Review of a minibinder against Small RNA degrading nuclease 2

A phenylalanine on the target's surface marks this site, with both helices of the starting binder resting against it. The target is the exonuclease domain of Small RNA degrading nuclease 2 from Arabidopsis thaliana, and the binder is a 66-residue minibinder. All structures and effects on binding described here are computed, and none has been tested experimentally.

Target sequence: MIAIDCEMVLCEDGSEAVVRVAAVDRDLKVILDEFVKPNQPVVDYRTFITGLTAQDLEKATISVVDIQEKLLMFISEDTILVGQSLNHDLKVLKVDHARVIDTSLVFKYNYDGTRRPLRLKRPSLNYLCKCILGYEVQKEGVPHNCVHDAEAAMKLV

Starting binder sequence: QYLRLSKSKYKDLSKYLKLFNRAFNEALAEIIKNSDDDDDDDDDDAVEKLMKKYVKAFKYLIRVFF

Predicted structure:
Amino acid sequence: MIAIDCEMVLCEDGSEAVVRVAAVDRDLKVILDEFVKPNQPVVDYRTFITGLTAQDLEKATISVVDIQEKLLMFISEDTILVGQSLNHDLKVLKVDHARVIDTSLVFKYNYDGTRRPLRLKRPSLNYLCKCILGYEVQKEGVPHNCVHDAEAAMKLV
Amino acid sequence: QYLRLSKSKYKDLSKYLKLFNRAFNEALAEIIKNSDDDDDDDDDDAVEKLMKKYVKAFKYLIRVFF
């Protein structure tokens, strides 16, 4: 079982690109934490969320293809991948893998809003962590950390 | 350049997760249905308590069967 989380930026062609990837194992050991160089020009670094600037990413030398090769060192067809809204992470990694646990879908509920709490179709990772684990993984005004987000997702499974 | 790690033959996990989520939603609907006072704060508390209970069951089942 491997938990994955990514930081993403917006490219000029309207696509998203991975700029940081983290992977942790079942014991919460960090097995991957790498900055990734997009193969397309970036239009929005999303610094409020990612904590990254153009200057930070100038130092990145690893491509998405290089990340895929690193993933193959510890992920096989039988590996369960864990993550919050993991389809977005797999899309930017350009990985097609069917054996996934999406923490946002495990507790998805369709409450029509006539009663409270209302309309939590897919609970946020921060809500799940606060509610179940008793801590905030993502504090207001603080950029996200994909290592901590991957660890949190693993703790929920 | 897509990396293809697994084939769709591993549908047993996906089926299991869908059944688990359905059971969670059925239990939640029953708790909310039986909370027939006007206190909306009880509904938030019920969701939290149910999530805690179901996380424990979820983690056990995943660890035993997968």

The phenylalanine is target Phe107, part of a hydrophobic surface that includes Ile101, Val106, Tyr109 and Ile132. The binder's helices cover this surface, while its N-terminal loop runs alongside target residues Lys94 to His97. Each design is made from the current lead and compared with it, beginning with the starting binder. All mutations are in the binder.

Design 1. Tyr54Leu is predicted to be deleterious. The tyrosine, in the second helix, only grazes target Phe107, and leucine finds no lasting partner. Nearby, binder Met51 loses target Phe107 and binder Val47 loses target Tyr109. The aromatic ring may help position its neighbors, since its own contact seems too light to explain the result.

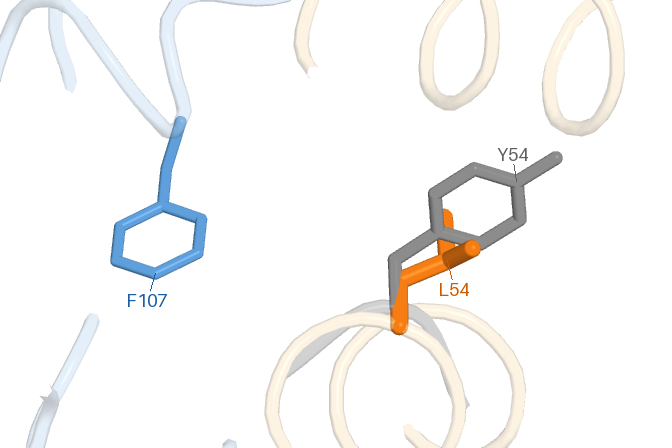
Tyr54Leu beside target Phe107, with the old side chain in gray, the new one in orange and the target residue in blue. In every panel, a dashed line is a polar contact in that particular model; the text counts only contacts that most of the models share.

Design 2. Lys59Phe is predicted to be strongly deleterious. From the second helix, the lysine hydrogen-bonds to the backbone of target Lys155 and lies against Leu156 and Val157. Phenylalanine cannot form that bond, and its rigid ring may fit poorly where a flexible chain lay. The variant cannot be placed reliably on the target, so this explanation rests on the old contacts alone.

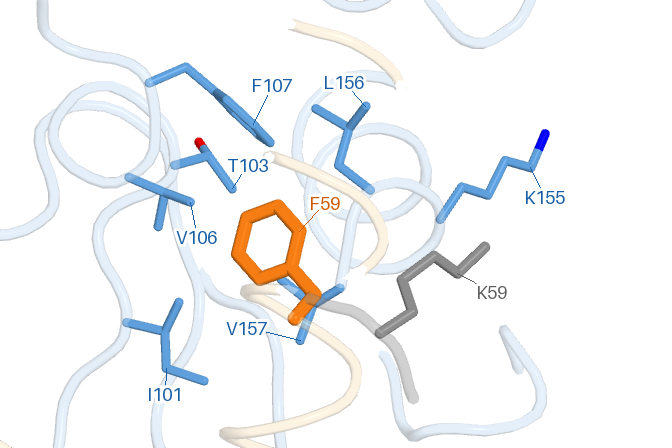
Lys59Phe laid onto the earlier design's pose, with target residues including Lys155, Leu156 and Val157.

Design 3. For Leu5Ile, the predicted effect is neutral. Both residues in this loop position make a main-chain hydrogen bond with target Asp96 and touch His97. Isoleucine also reaches target Leu72, Ile75, Ser76 and Val95, to no evident advantage. The backbone pairing may matter more here than added side-chain contact, and the mutation is not kept.

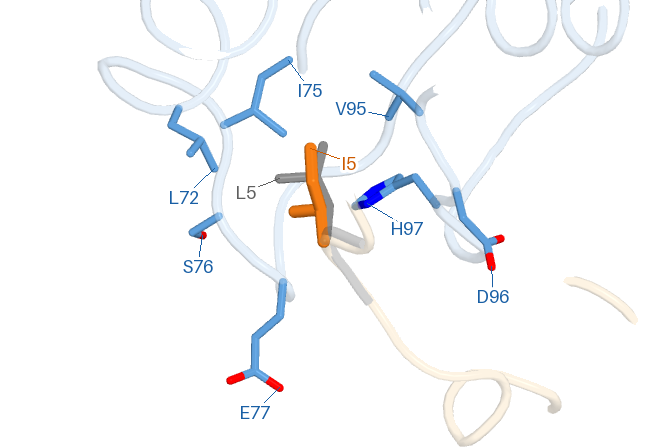
Leu5Ile among target Leu72, Ile75, Ser76, Val95, Asp96 and His97.

Design 4. Gln1Tyr + Ser35Gln + Met51Phe + Phe58Trp is predicted to be strongly deleterious. In the second helix, Met51 reaches target Phe107, Tyr109, Pro123, Tyr127, Leu128, Cys131 and Ile132, whereas phenylalanine retains only Phe107, Tyr127 and Ile132. Tryptophan at 58 loses target Val157, tyrosine at 1 loses the backbone hydrogen bond to target Gln68, and loop position 35 stays out of contact. Bulkier rings may seat the helix less well, although no single mutation can be blamed.

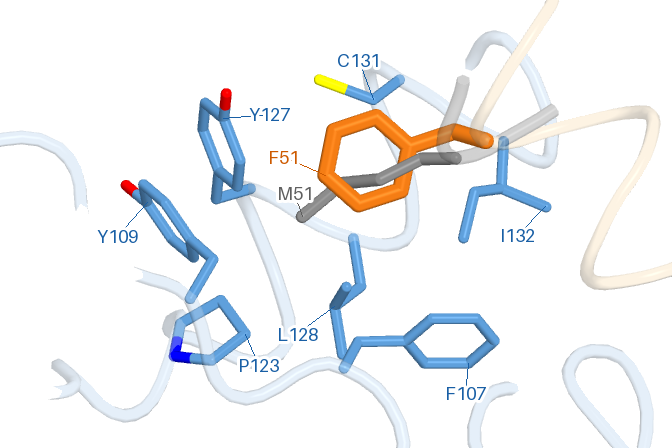
Met51Phe with target Phe107, Tyr109, Pro123, Tyr127, Leu128, Cys131 and Ile132.

Design 5. The prediction for Leu5Gln + Ser35Gln + Met51Trp + Tyr54Leu is deleterious. Glutamine at 5 gives up the pairing with target Asp96 and the contact with His97, and neighboring loop contacts go too. Tryptophan at 51 keeps much of the methionine's surroundings but misses target Phe107 and Pro123, while Gln35 and Leu54 do not engage the target. Tyr54Leu is unfavorable alone, so the cost of the other mutations is uncertain.

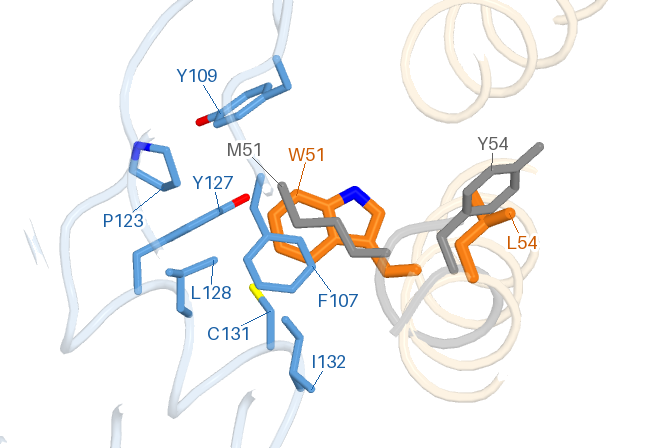
Met51Trp + Tyr54Leu near target Phe107, Tyr109, Pro123, Tyr127 and Ile132.

Design 6. Leu17Phe is predicted to be deleterious. Either side chain, projecting from the first helix, meets target Ile101. With phenylalanine, however, binder Leu13 loses that same isoleucine and binder Met51 loses target Cys131, while binder Tyr54 and Ile62 gain contacts. The larger ring may disturb the packing around it without finding a new partner of its own.

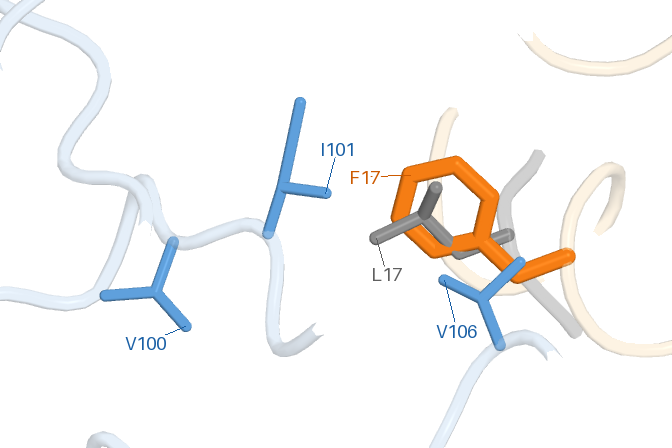
Leu17Phe beside target Val100, Ile101 and Val106.

Design 7. Ser6Pro + Tyr10Thr + Asp38Lys + Phe58Leu is predicted to be beneficial and becomes the current lead. In the N-terminal loop, proline keeps target Glu77 but gives up the serine's hydrogen bonds to His97 and Ala98. Threonine at 10 hydrogen-bonds to target Arg99, and binder Ser8 replaces the tyrosine as the partner of target Asp78. Leucine at 58 trades target Ile101 for Phe107 while retaining Val106 and Val157, and loop position 38 remains unengaged. Smaller side chains at 10 and 58 may fit more easily, and proline may stiffen the loop, but the credit belongs to the whole set.

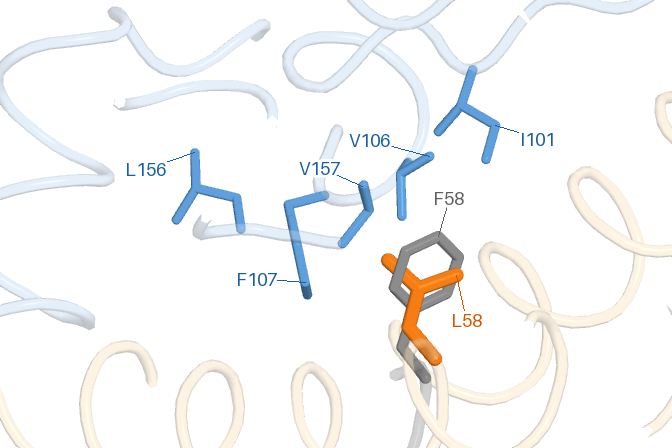
Phe58Leu among target Ile101, Val106, Phe107, Leu156 and Val157.

Design 8. A strongly deleterious effect is predicted for Gln1Leu + Ser8Val + Phe24Thr + Met51Phe. In the current lead, the Gln1 backbone bonds to target Gln68, Ser8 bonds to target Asp78, and both Phe24 and Met51 lean on target Phe107. The variant has no trustworthy bound arrangement, so its contacts are unknown. Losing the serine hydroxyl, the first helix's aromatic ring at 24 or the methionine's flexibility could each contribute.

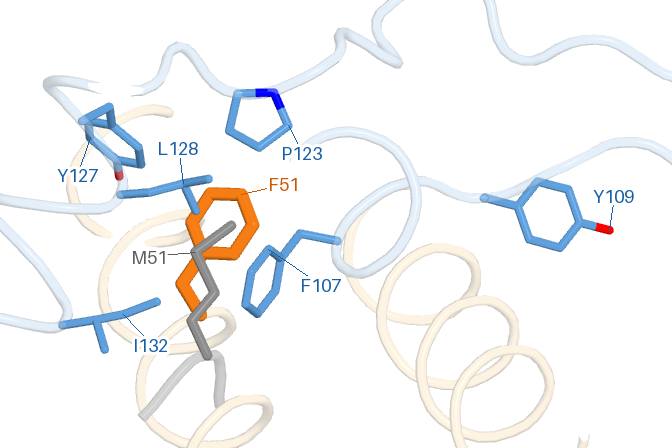
Met51Phe with target Phe107, Tyr109, Pro123, Tyr127, Leu128 and Ile132.

Design 9. Leu3Asn is predicted to be deleterious. The leucine nestles against target Gln68, Leu72 and Val95 while its backbone pairs with Lys94 and Asp96. Asparagine keeps none of this, and binder Tyr2 and Arg4 also lose packing. The hydrophobic side chain probably anchors the loop so that its main-chain hydrogen bonds can form, a job poorly suited to a polar amide of similar size.

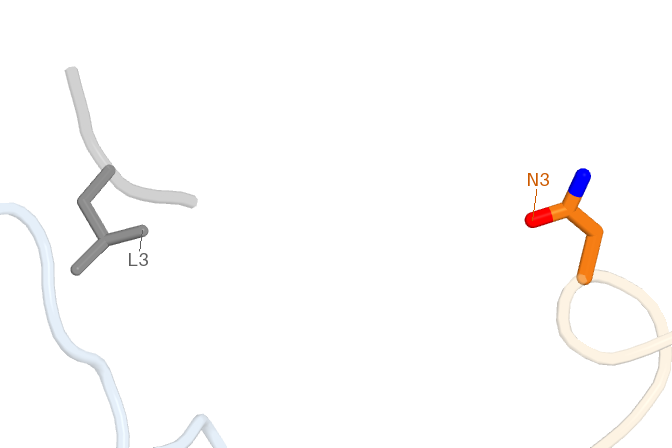
Leu3Asn with the old binder laid onto the new pose, where no target residue is near enough to be drawn.

Design 10. Phe66Glu is predicted to be beneficial, and this design becomes the current lead. The C-terminal phenylalanine rests on target Ile80, whereas glutamate touches target Met1 and forms a salt bridge with Arg26. That arginine lies near binder Arg63 in the starting model, so a negative charge plausibly suits this positive corner. Farther away, binder Ala29 and Ile32 gain target Tyr109 and binder Asp40 pairs with target Arg115, while binder Met51 loses some packing. The benefit may therefore extend beyond the glutamate's own salt bridge.

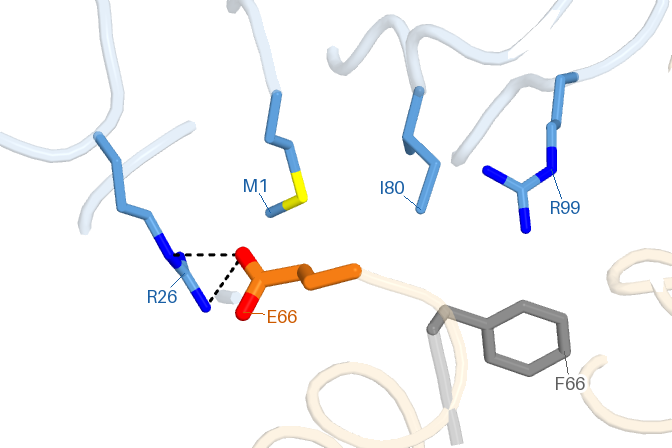
Phe66Glu with target Met1, Arg26, Ile80 and Arg99.

Design 11. Val55Ala is neutral in the prediction and is not carried forward. Alanine in this second-helix position still reaches target Phe107 and Ile132, as valine does. The helix apparently sits close enough for a methyl group to serve.

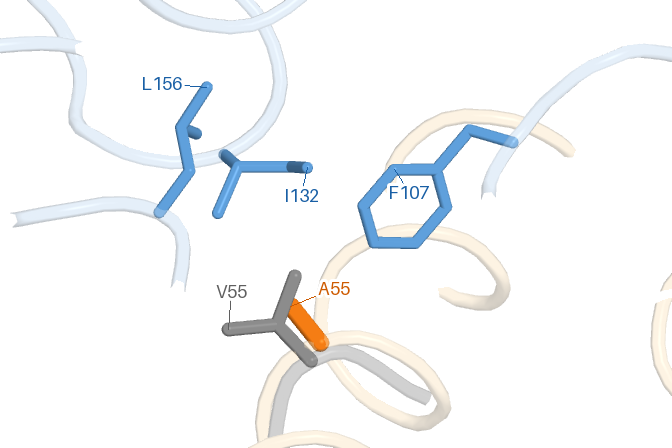
Val55Ala beside target Phe107, Ile132 and Leu156.

Design 12. Glu26Ala is predicted to be neutral, leaving the current lead in place. The glutamate, in the first helix, has no persistent target partner, and alanine merely brushes target Tyr111. Its charge seems to contribute little at this edge of the interface.

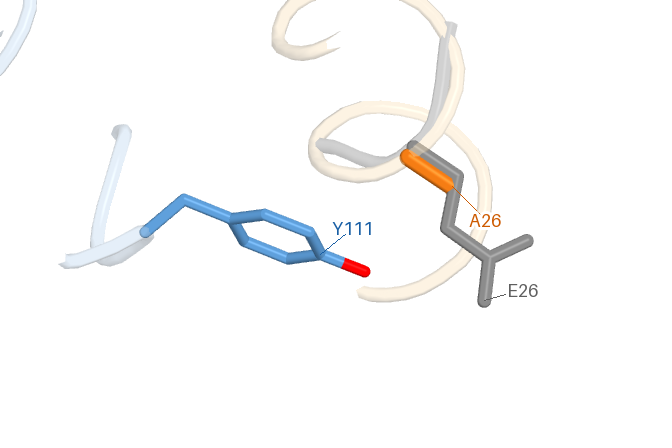
Glu26Ala near target Tyr111.

Design 13. Leu17Ala + Asn21Ile + Asp44Glu + Val55Ala has a deleterious predicted effect. From the first helix, Asn21 hydrogen-bonds to the backbone of target Leu105, Val106 and Lys108, while isoleucine only leans on Val106. Alanine at 17 falls short of target Ile101, and glutamate at 44 loses the salt bridge to target Arg119 despite keeping the charge. Binder Phe20 also loses target Val106 and Phe107. Val55Ala retains its contacts and is neutral alone, which points to the other mutations without separating them.

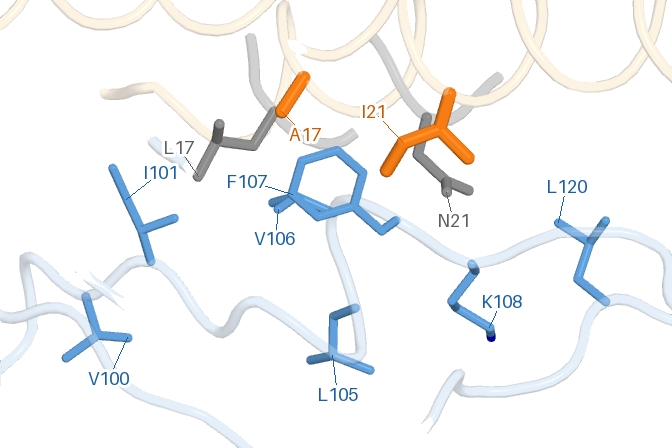
Asn21Ile + Leu17Ala with target Ile101, Leu105, Val106, Phe107 and Lys108.

Design 14. For Lys52Arg, the prediction is neutral. This second-helix residue exchanges contact with target Ile132 for a hydrogen bond to the backbone of Cys131, while binder Asp40 loses its salt bridge to target Arg115. Gains and losses may cancel, and the lysine stays.

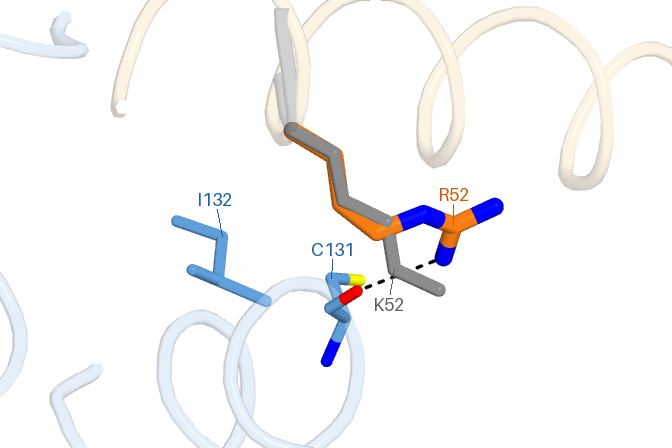
Lys52Arg beside target Cys131 and Ile132.

Design 15. Tyr2His + Ser14Arg + Asn25Gln + Lys33Arg is predicted to be neutral and is not adopted. Asn25, in the first helix, bonds to the backbone of target Lys108, Asn110 and Tyr111. The longer glutamine keeps only the Asn110 bond but lies along Lys108 and Tyr109. Histidine at 2 retains target Lys94 and loses Val95, arginine at 14 just reaches target Ala98, and position 33 stays against target Thr114. These mostly conservative exchanges seem tolerable together, though the contacts do not explain why the lost hydrogen bonds cost so little.

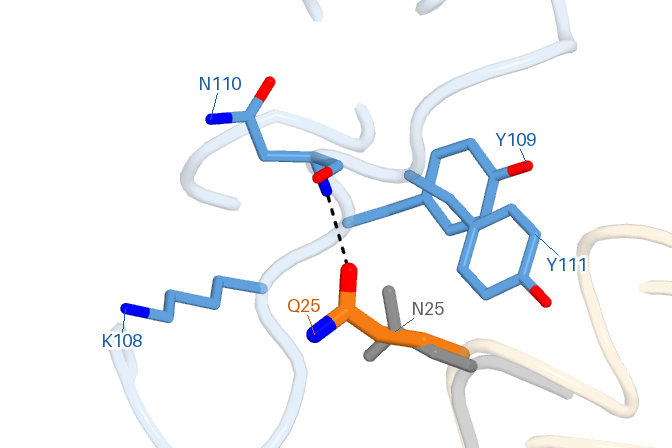
Asn25Gln alongside target Lys108, Tyr109, Asn110 and Tyr111.

Design 16. A neutral effect is predicted for Ile32Tyr. Near the end of the first helix, isoleucine meets target Tyr109 and Arg115, and tyrosine extends that reach to Thr114, Pro117 and Leu120. Covering more of this mostly loop surface appears to add little, so isoleucine remains.

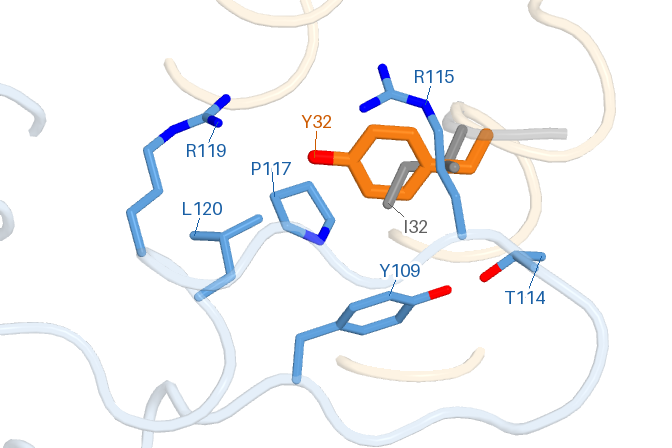
Ile32Tyr with target Tyr109, Thr114, Arg115, Pro117 and Leu120.

Design 17. Ile62Tyr is predicted to be deleterious. Both residues, late in the second helix, contact target Met1, Ile101 and Val157. The first helix changes, however: binder Phe20 loses target Val106 and Phe107, and binder Phe24 moves from target Phe107 to Tyr109. Accommodating the larger tyrosine may disturb this central aromatic packing more than new contacts elsewhere can repay.

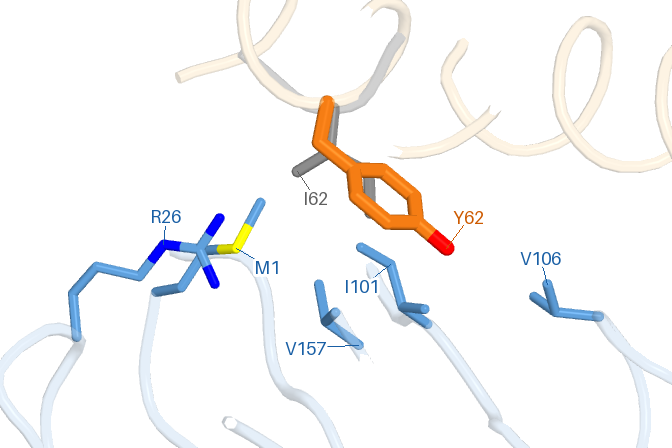
Ile62Tyr among target Met1, Arg26, Ile101, Val106 and Val157.

Design 18. Tyr2Lys + Leu3Phe + Ser8Asp + Lys59Gly is predicted to be deleterious. The binder shifts, and every mutated position disengages. Positions 2 and 3 leave the target stretch from Lys94 to Asp96, position 8 loses target Asp78, and glycine cannot replace the lysine's bond to target Lys155. Repulsion between the aspartates and a less stable helix around glycine are both plausible, but the individual effects are unresolved.

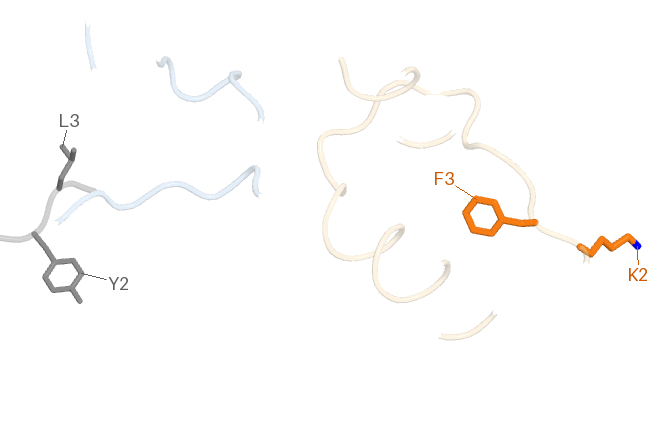
Leu3Phe + Tyr2Lys with the old binder laid onto the new pose and no target residue within drawing range.

The best design overall is design 10, carrying Ser6Pro + Tyr10Thr + Asp38Lys + Phe58Leu + Phe66Glu. Together these mutations are predicted to be strongly beneficial relative to the start, and the interface is modeled with confidence.

Final binder sequence: QYLRLPKSKTKDLSKYLKLFNRAFNEALAEIIKNSDDKDDDDDDDAVEKLMKKYVKALKYLIRVFE

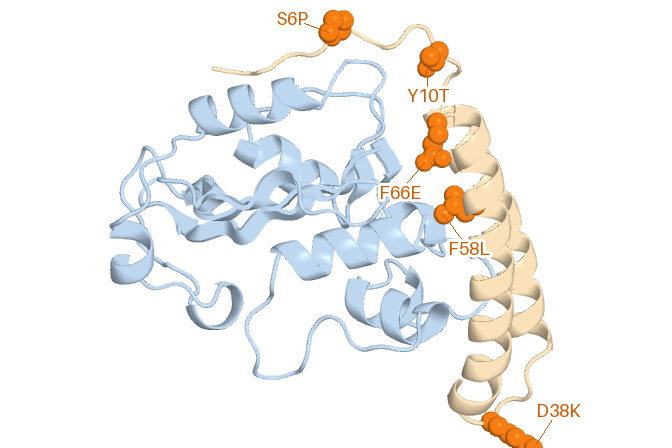
The whole final complex, with the target in pale blue, the binder in pale orange and the side chains that differ from the start as orange spheres.

The predictions favor a binder whose N-terminal loop pairs with the backbone of target Lys94 and Asp96, supported by leucine at binder position 3 and leucine or isoleucine at 5. Over target Ile101, Val106 and Phe107, they favor moderately sized aliphatic side chains at binder positions 17 and 62, and possibly 58, alongside binder Phe20 and Phe24. Tyrosine is preferred to leucine at 54. Methionine is the safer choice at 51, although its aromatic replacements appear only in combinations.

Around this core, the favored design uses binder Asn21, Asn25 and Lys59 to hydrogen-bond to the target backbone, with the clearest evidence for Lys59 and apparent room for glutamine at 25. Small hydroxyl side chains at 8 and 10 meet target Asp78 and Arg99. Glutamate at 66 complements target Arg26, and binder Asp40, Asp43 and Asp44 face target Arg115 and Arg119. Binder positions 26, 32, 52 and 55 tolerate the substitutions tried without gaining from them. The predictions argue against a polar residue at 3, against aromatic rings at 17, 59 and 62, and against enlarging a side chain simply to touch more of the target.